User: The target is an isochorismatase-like domain-containing protein. Where does the minibinder sit on it?

Target sequence: MSYTPNNGPYDALSPENAVLLLIDHQIGLMQLIDDMSPETAKNNVLGLARAAKTLGLPVILTTSRDWGPNGALVPELAALFPDSEVIRRPGVINAYRWPAFREALEATGRKKVIIAAVTDATCLSFPSLDMVLDGYEVHAVMDASGAEAPGQMVREAVVANLSKAGVNIRTWFGVVAELIADWRRDEAQGWPLATGAVHDHLPSWGYLLDTDMAYGTGRMTPPAWFKEGESEPTGRTPAVGTSAQSG

Starting binder: GEEEARRKEIEGDKQMFRYMYIKQQEWLAEHGIEPGEDEKIAKAHQTPEFIQAMLKAYEEAKAMKEAYLA

In silico complex, binder last:
């Protein structure tokens, strides 16, 4: 690796220092999302979750009363983590105050938290506030969460309150890009993020990559002034005149 | 205009999740799991069979939303 991701003044999120918390993305609760398309929120949390899995981050999944009107965990998340135990809460709204959830978080030893939840004002806010007060660095991913009616007004109030409390207000791809830190890291593994989670869940990137691969125009020669890491990356030249590689 | 299209998109998505919730309940009934059997319901929701059925329901819901928005 020709890049050291944490050599700057900002102690960035990394696959080694962060944990992803996914709270209450349940079939019934998704119907409450009113500040964005519920499918957009699902697309984004799937992009975030797939990226976390590819990068090897710990992921903690939890549901609230999934035998009742809240419903089961959305099937795409369940399918993504078939071997993971979902932490079921019997009704405790603040997941951080449910002992099994707190124990799982503590067991990771991680002090940086990436959190997405349904809904903004409750299942996102309550644990975020507690975790900041307990000394965690909290990153709330707004576009992988969702605010109940009246939607935008709730989201704005939540963002203001969480930001005032010291929670970092994020969006899903910004977090993923920070975790990647250097595309050469992805390249060294055969592009699992660029052709996978990022391709499938960031449509403009998916279009860009597919177009580049179809026309063979994406090969870029580094500028002459760029000589750091003189070894050429192996095996990532797009094929000329063929369909783009799918993830 | 734009606000009407945004609201229709949101409503279409809510209908998709409502459809999936109905299919969830139908699956439980077809498998002899009654309302109030909380432990059985929780276990069922984690099975590969249930998850696969819900993925199928999602594809059906997506087609219904496309027709709704047309």
């Amino acid at each position: 690796m020709s890049y050291t991701p944490n050599n700057g003044p900002y102690d960035a999120l990394s696959p080694e220092n962060a944990v992803l918390l996914l709270i209450d993305h349940q079939i019934g609760l998704m119907q409450l999302i009113d500040d964005m398309s519920p499918e957009t929120a699902k697309n984004n949390v799937l992009g975030l979750a797939r990226a976390a899995k590819t990068l090897g981050l710990p992921v903690i999944l939890t549901t609230s009363r999934d035998w009742g009107p809240n419903g089961a965990l959305v099937p795409e998340l369940a399918a993504l983590f078939p071997d993971s135990e979902v932490i079921r809460r019997p009704g405790v709204i603040n997941a951080y105050r449910w002992p099994a959830f707190r124990e799982a978080l503590e067991a990771t030893g991680r002090k940086k938290v990436i959190i997405a939840a349904v809904t903004d004002a409750t299942c996102l806010s309550f644990p975020s506030l507690d975790m900041v007060l307990d000394g965690y660095e909290v990153h709330a991913v707004m576009d992988a969460s969702g605010a109940e009616a009246p939607g935008q007004m709730v989201r704005e109030a939540v963002v203001a309150n969480l930001s005032k409390a010291g929670v970092n207000i994020r969006t899903w791809f910004g977090v993923v890009a920070e975790l990647i830190a250097d595309w050469r890291r992805d390249e060294a593994q055969g592009w699992p993020l660029a052709t996978g989670a990022v391709h499938d869940h960031l449509p403009s990137w998916g279009y860009l990559l597919d177009t580049d691969m179809a026309y063979g125009t994406g090969r870029m020669t580094p500028p002459a002034w760029f000589k750091e890491g003189e070894s050429e990356p192996t095996g990532r030249t797009p094929a000329v005149g063929t369909s783009a590689q799918s993830g | 205009g734009e606000e009407e299209a945004r609201r229709k998109e949101i409503e279409g998505d809510k209908q998709m999740f409502r459809y999936m919730y109905i299919k969830q309940q139908e699956w439980l009934a077809e498998h002899g799991i009654e309302p109030g059997e909380d432990e059985k319901i929780a276990k069922a929701h984690q099975t590969p069979e249930f998850i696969q059925a819900m993925l199928k329901a999602y594809e059906e819901a997506k087609a219904m939303k496309e027709a709704y928005l047309a």

Reply: Its three helices cover a patch of mostly loops and helices. Helix 1 lies along target residues 27–42, helix 2 meets target W67 and R88, and helix 3 rests around target P75. All structures and binding effects here are predictions and may be mistaken.

User: What happens with the binder swaps D38K and H45I?

Reply: The pair is predicted to improve binding greatly and becomes the working design. On helix 2, K38 still rests against target W67 but lacks aspartate's hydrogen bond. I45 trades a hydrogen bond to target D66's backbone for packing against that residue, and keeps touching A72. Nonpolar packing or removing a negative charge near D66 may help, but the swaps aren't separated.

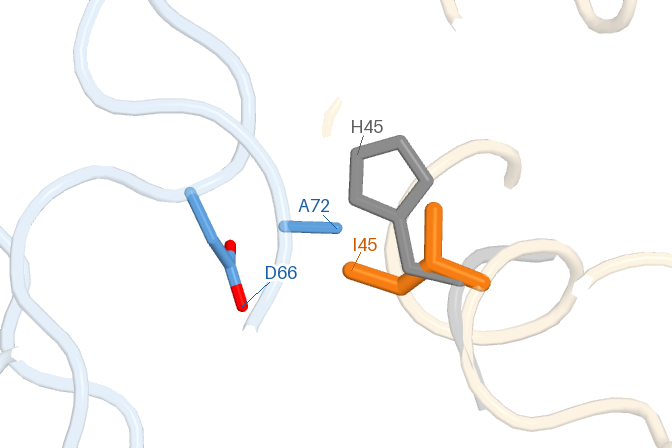
H45I beside target D66 and A72, with the old side chain gray, the new one orange and target residues blue. Dashes in these pictures mark polar contacts in a single prediction; a bond that most other predictions lack is treated as absent in the text.

User: What about I10Y with R18Q?

Reply: The modelled interface deteriorates, so neither is kept. On helix 1, Y10 retains isoleucine's contact with target M36 and adds a hydrogen bond to S37's backbone, but binder R7 loses its salt bridge and hydrogen bond to target D34. That loss may outweigh the gain. Position 18 only grazes the target either way.

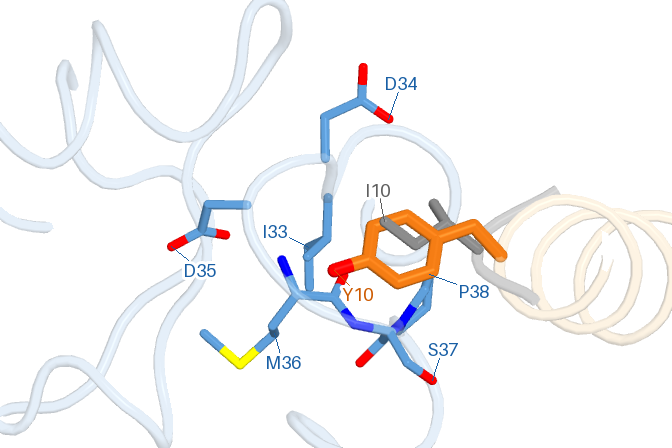
I10Y beside the target stretch from I33 to P38.

User: And I10V with K38M?

Reply: This variant is predicted to impair binding and is dropped. The shorter valine only brushes target M36, and binder R7 again lets go of D34. M38 lies against target W67 as lysine does. Isoleucine's size may suit position 10, though losing the charge at 38 could also matter.

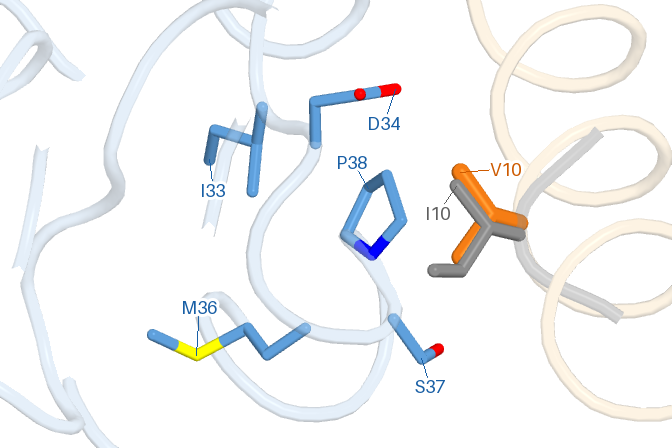
I10V with target D34, M36 and S37.

User: How do F17I and M20Y fare?

Reply: The modelled interface deteriorates sharply, and the working design stands. There, F17 nestles among target M30, Q31, P38 and K42, while M20 touches I27 and P75. The variant can't be placed reliably, so a cavity at 17 or crowding at 20 is only a guess.

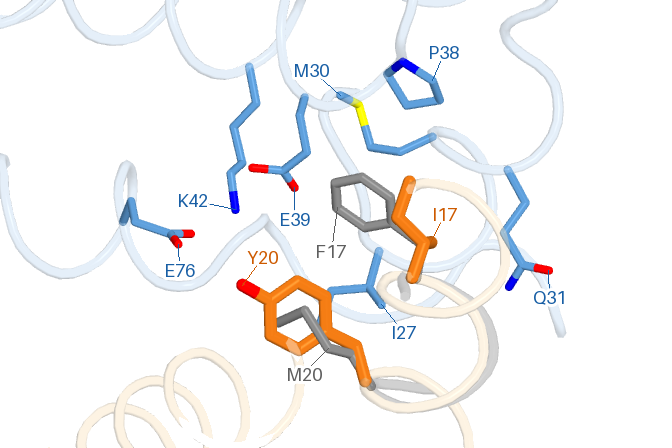
F17I and M20Y among target I27, M30, Q31, P38 and K42.

User: What do K38V and I41Y do?

Reply: They are predicted to impair binding and aren't carried forward. Both positions still touch target W67, and Y41 adds packing and a backbone hydrogen bond at target D66. However, binder I45 loses its D66 contact and R7 its hydrogen bond to D34's backbone. The tyrosine may compete with I45, or valine may suit the helix less than lysine.

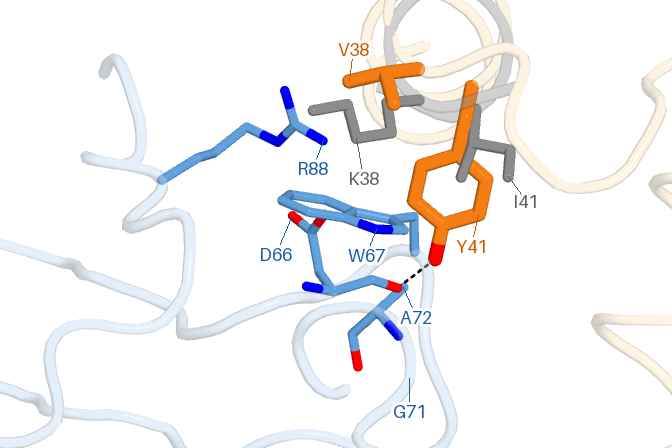
K38V and I41Y near target D66 and W67.

User: How about R7N with I51E?

Reply: These are predicted to impair binding severely, so both are discarded. No dependable placement emerges to show new contacts. Asparagine can't reproduce R7's salt bridge to target D34, and glutamate puts a charge where I51, on helix 3, covers the nonpolar target residues A78 and A79. Either could be responsible.

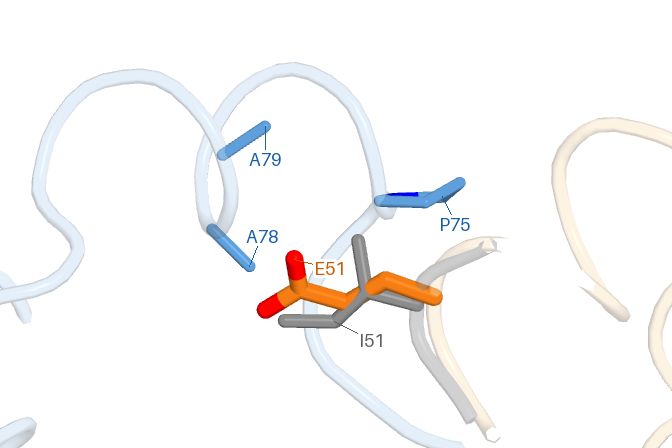
I51E beside target P75, A78 and A79.

User: And D13S with F17Y?

Reply: The modelled interface improves, making this the working design. S13 keeps aspartate's contacts with target S37, P38 and E39, plausibly with less repulsion from E39. Y17 preserves most of the ring's packing and, now carrying a hydroxyl, hydrogen-bonds to target E39 and K42. Binder E9 also engages S37. Neither swap can be credited alone.

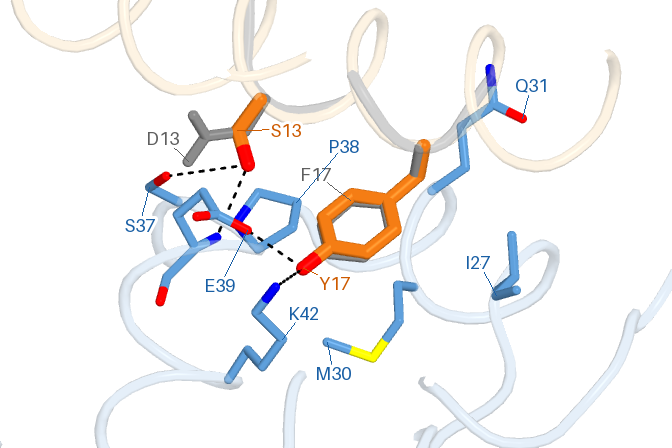
D13S and F17Y with target S37, P38, E39 and K42.

User: What comes of E9R and K14R?

Reply: Predicted binding is essentially unchanged, and the working design stays. R14 keeps lysine's salt bridge to target D34 and adds hydrogen bonds to the backbone of Q31 and I33. Meanwhile, R9 largely gives up glutamate's hold on target S37, and binder Y17 loses its K42 hydrogen bond and E39 packing. Gains and losses may cancel.

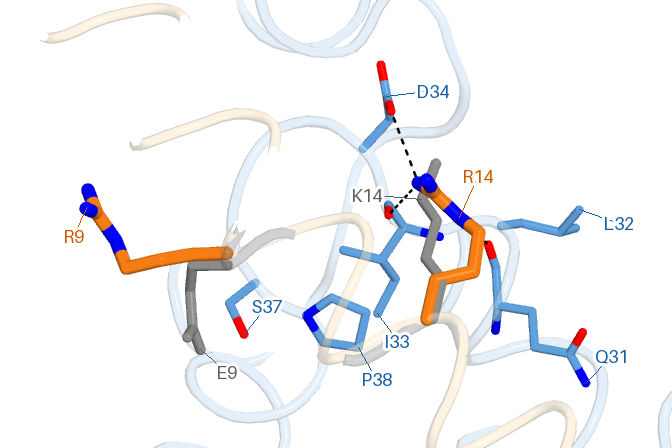
E9R and K14R near target Q31, I33, D34 and S37.

User: What about K14N and K38F?

Reply: The modelled interface deteriorates greatly, so neither stays. N14 touches target Q31 but loses the D34 salt bridge, and binder S13 disengages from target E39. F38 still meets target W67. The missing bridge is a plausible cause, although both swaps remove positive charge near an acidic surface.

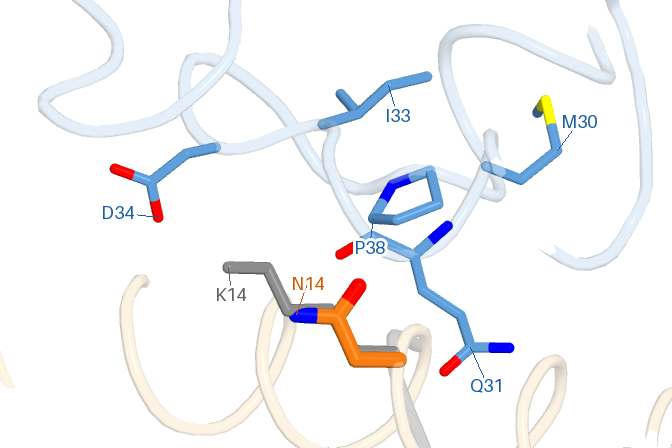
K14N beside target Q31 and D34.

User: How does E9S with L55R turn out?

Reply: It is predicted to impair binding heavily and is set aside. S9 loses the hydrogen bond to target S37. On helix 3, leucine lies against target P75 and E76, whereas arginine keeps only P75 and forms no salt bridge with E76. Binder Y17 also loses its bond to K42, so the damage may be spread across both helices.

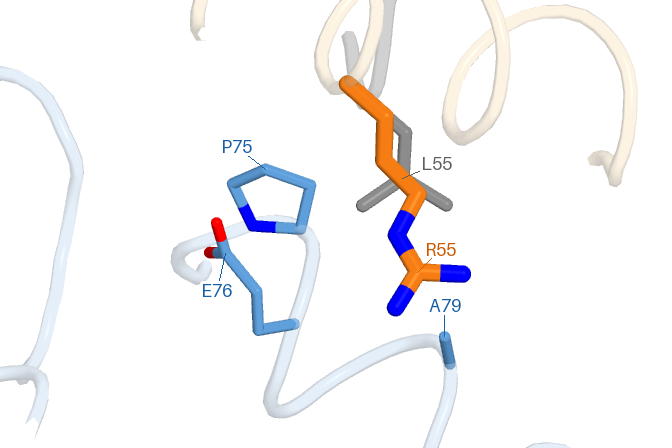
L55R with target P75, E76 and A79.

User: And K14R paired with M20G?

Reply: The modelled interface deteriorates markedly, and the pair is dropped. R14 again adds bonds to the target backbone, but glycine gives up methionine's packing against target I27 and P75 and may loosen helix 1. Since K14R is tolerated alongside E9R, M20G is the likelier cause, though it isn't tested alone.

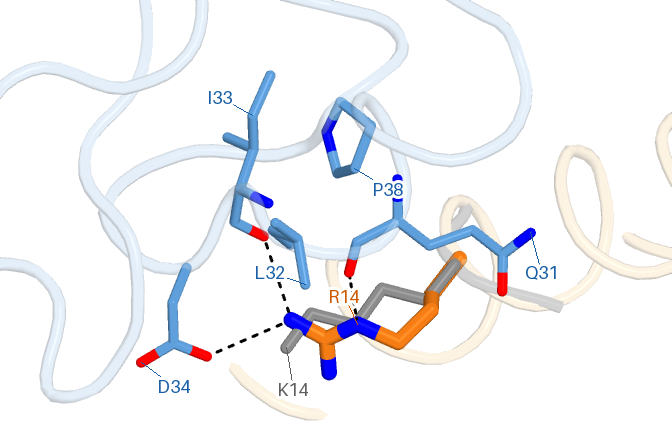
K14R beside target Q31, I33 and D34.

User: What if E9S comes with E66T?

Reply: That is predicted to impair binding, so the working design is unchanged. Binder position 66 has no lasting target contact with either side chain. Serine at 9 again seems too short to hold target S37, which may explain the result, though an indirect effect of threonine on helix 3 remains possible.

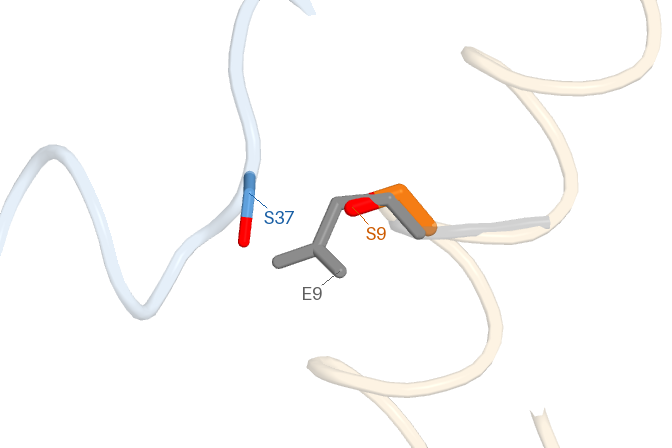
E9S beside target S37.

User: What do A42G and Q46R do?

Reply: They are predicted to improve binding, and both join the working design. Where Q46 only skims target R88, R46 hydrogen-bonds to the backbone of target F81, P82 and S84 and leans on V86. Arginine's reach and multiple donors probably suit this loop's carbonyls. Binder K38 also gains a backbone hydrogen bond with R88. Position 42 hardly touches the target before or after, leaving its share unclear.

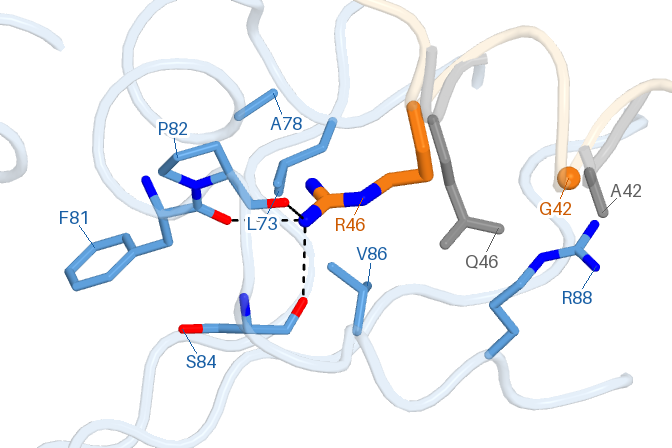
A42G and Q46R with target F81, P82, S84, V86 and R88.

User: How about Y17T and I51F?

Reply: The modelled interface deteriorates drastically, and both are rejected. The binder has no reliable position, so contacts can't settle why. Threonine probably can't span the surface that Y17 covers from target M30 to K42, while phenylalanine may be too bulky against target A78 and A79.

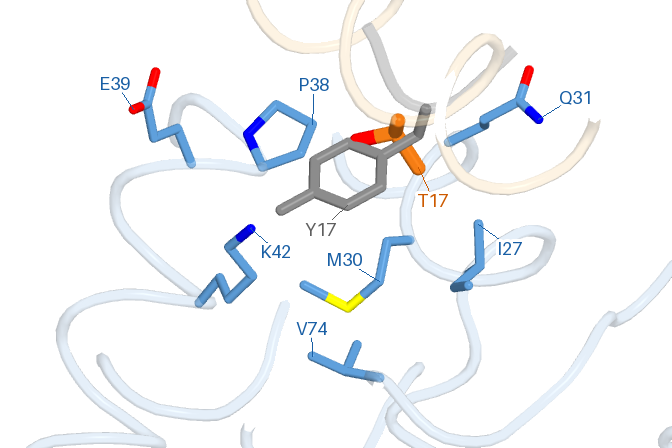
Y17T among target M30, Q31, P38, E39 and K42.

User: And I45Y with R46W?

Reply: This variant is predicted to impair binding and isn't adopted. Y45 keeps isoleucine's contacts, adding target G71 and a hydrogen bond to D66's backbone. W46 lies against target L73, A78 and V86 but forfeits arginine's hydrogen bonds to the loop. The extra packing apparently doesn't make up for them, though either swap could contribute.

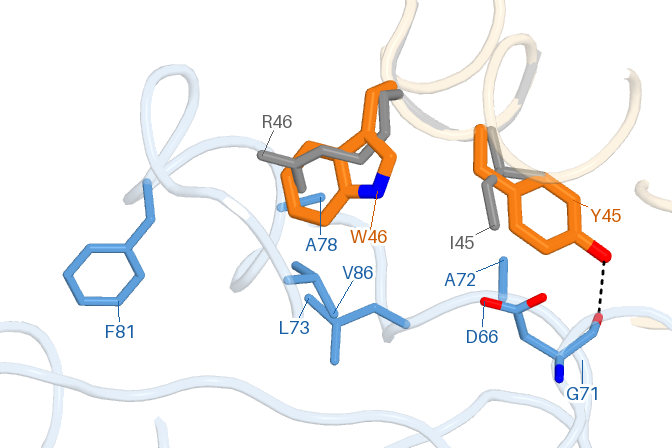
I45Y and R46W near target D66, G71, L73, A78 and V86.

User: Which design comes out best overall?

Reply: The one carrying D13S, F17Y, D38K, A42G, H45I and Q46R. Together these are predicted to improve binding greatly over the start, with a confidently modelled interface.

Final binder: GEEEARRKEIEGSKQMYRYMYIKQQEWLAEHGIEPGEKEKIGKAIRTPEFIQAMLKAYEEAKAMKEAYLA

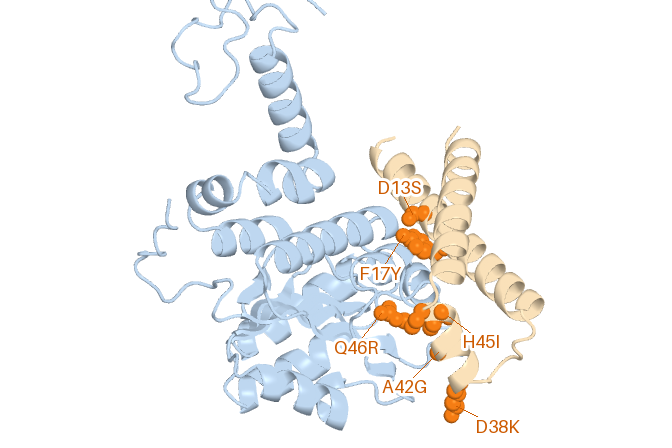
The whole final complex, with the target pale blue, the binder pale orange and side chains that differ from the start as orange spheres.

User: So what does this target want from a binder?

Reply: The swaps come in pairs, so single-position preferences are inferences. On helix 1, the predictions favor positive side chains at 7 and 14 for target D34, glutamate at 9 for S37, isoleucine at 10 for M36, and a small, neutral, polar residue at 13. Tyrosine at 17 combines ring packing with hydrogen bonds to target E39 and K42, while methionine at 20 covers I27 and P75.

On helix 2, they favor lysine at 38 and isoleucines at 41 and 45 around target D66, W67 and A72, plus arginine at 46 for the loop backbone. On helix 3, they favor aliphatic side chains at 51 and 55 against the target helix from P75 to A79.

They argue against removing the salt bridges to target D34, shrinking binder positions 17 or 20, and placing charges at 51 or 55. Variants with new aromatic rings at 10, 38, 41, 45 or 46 also fare worse in the predictions, even where the ring gains contacts.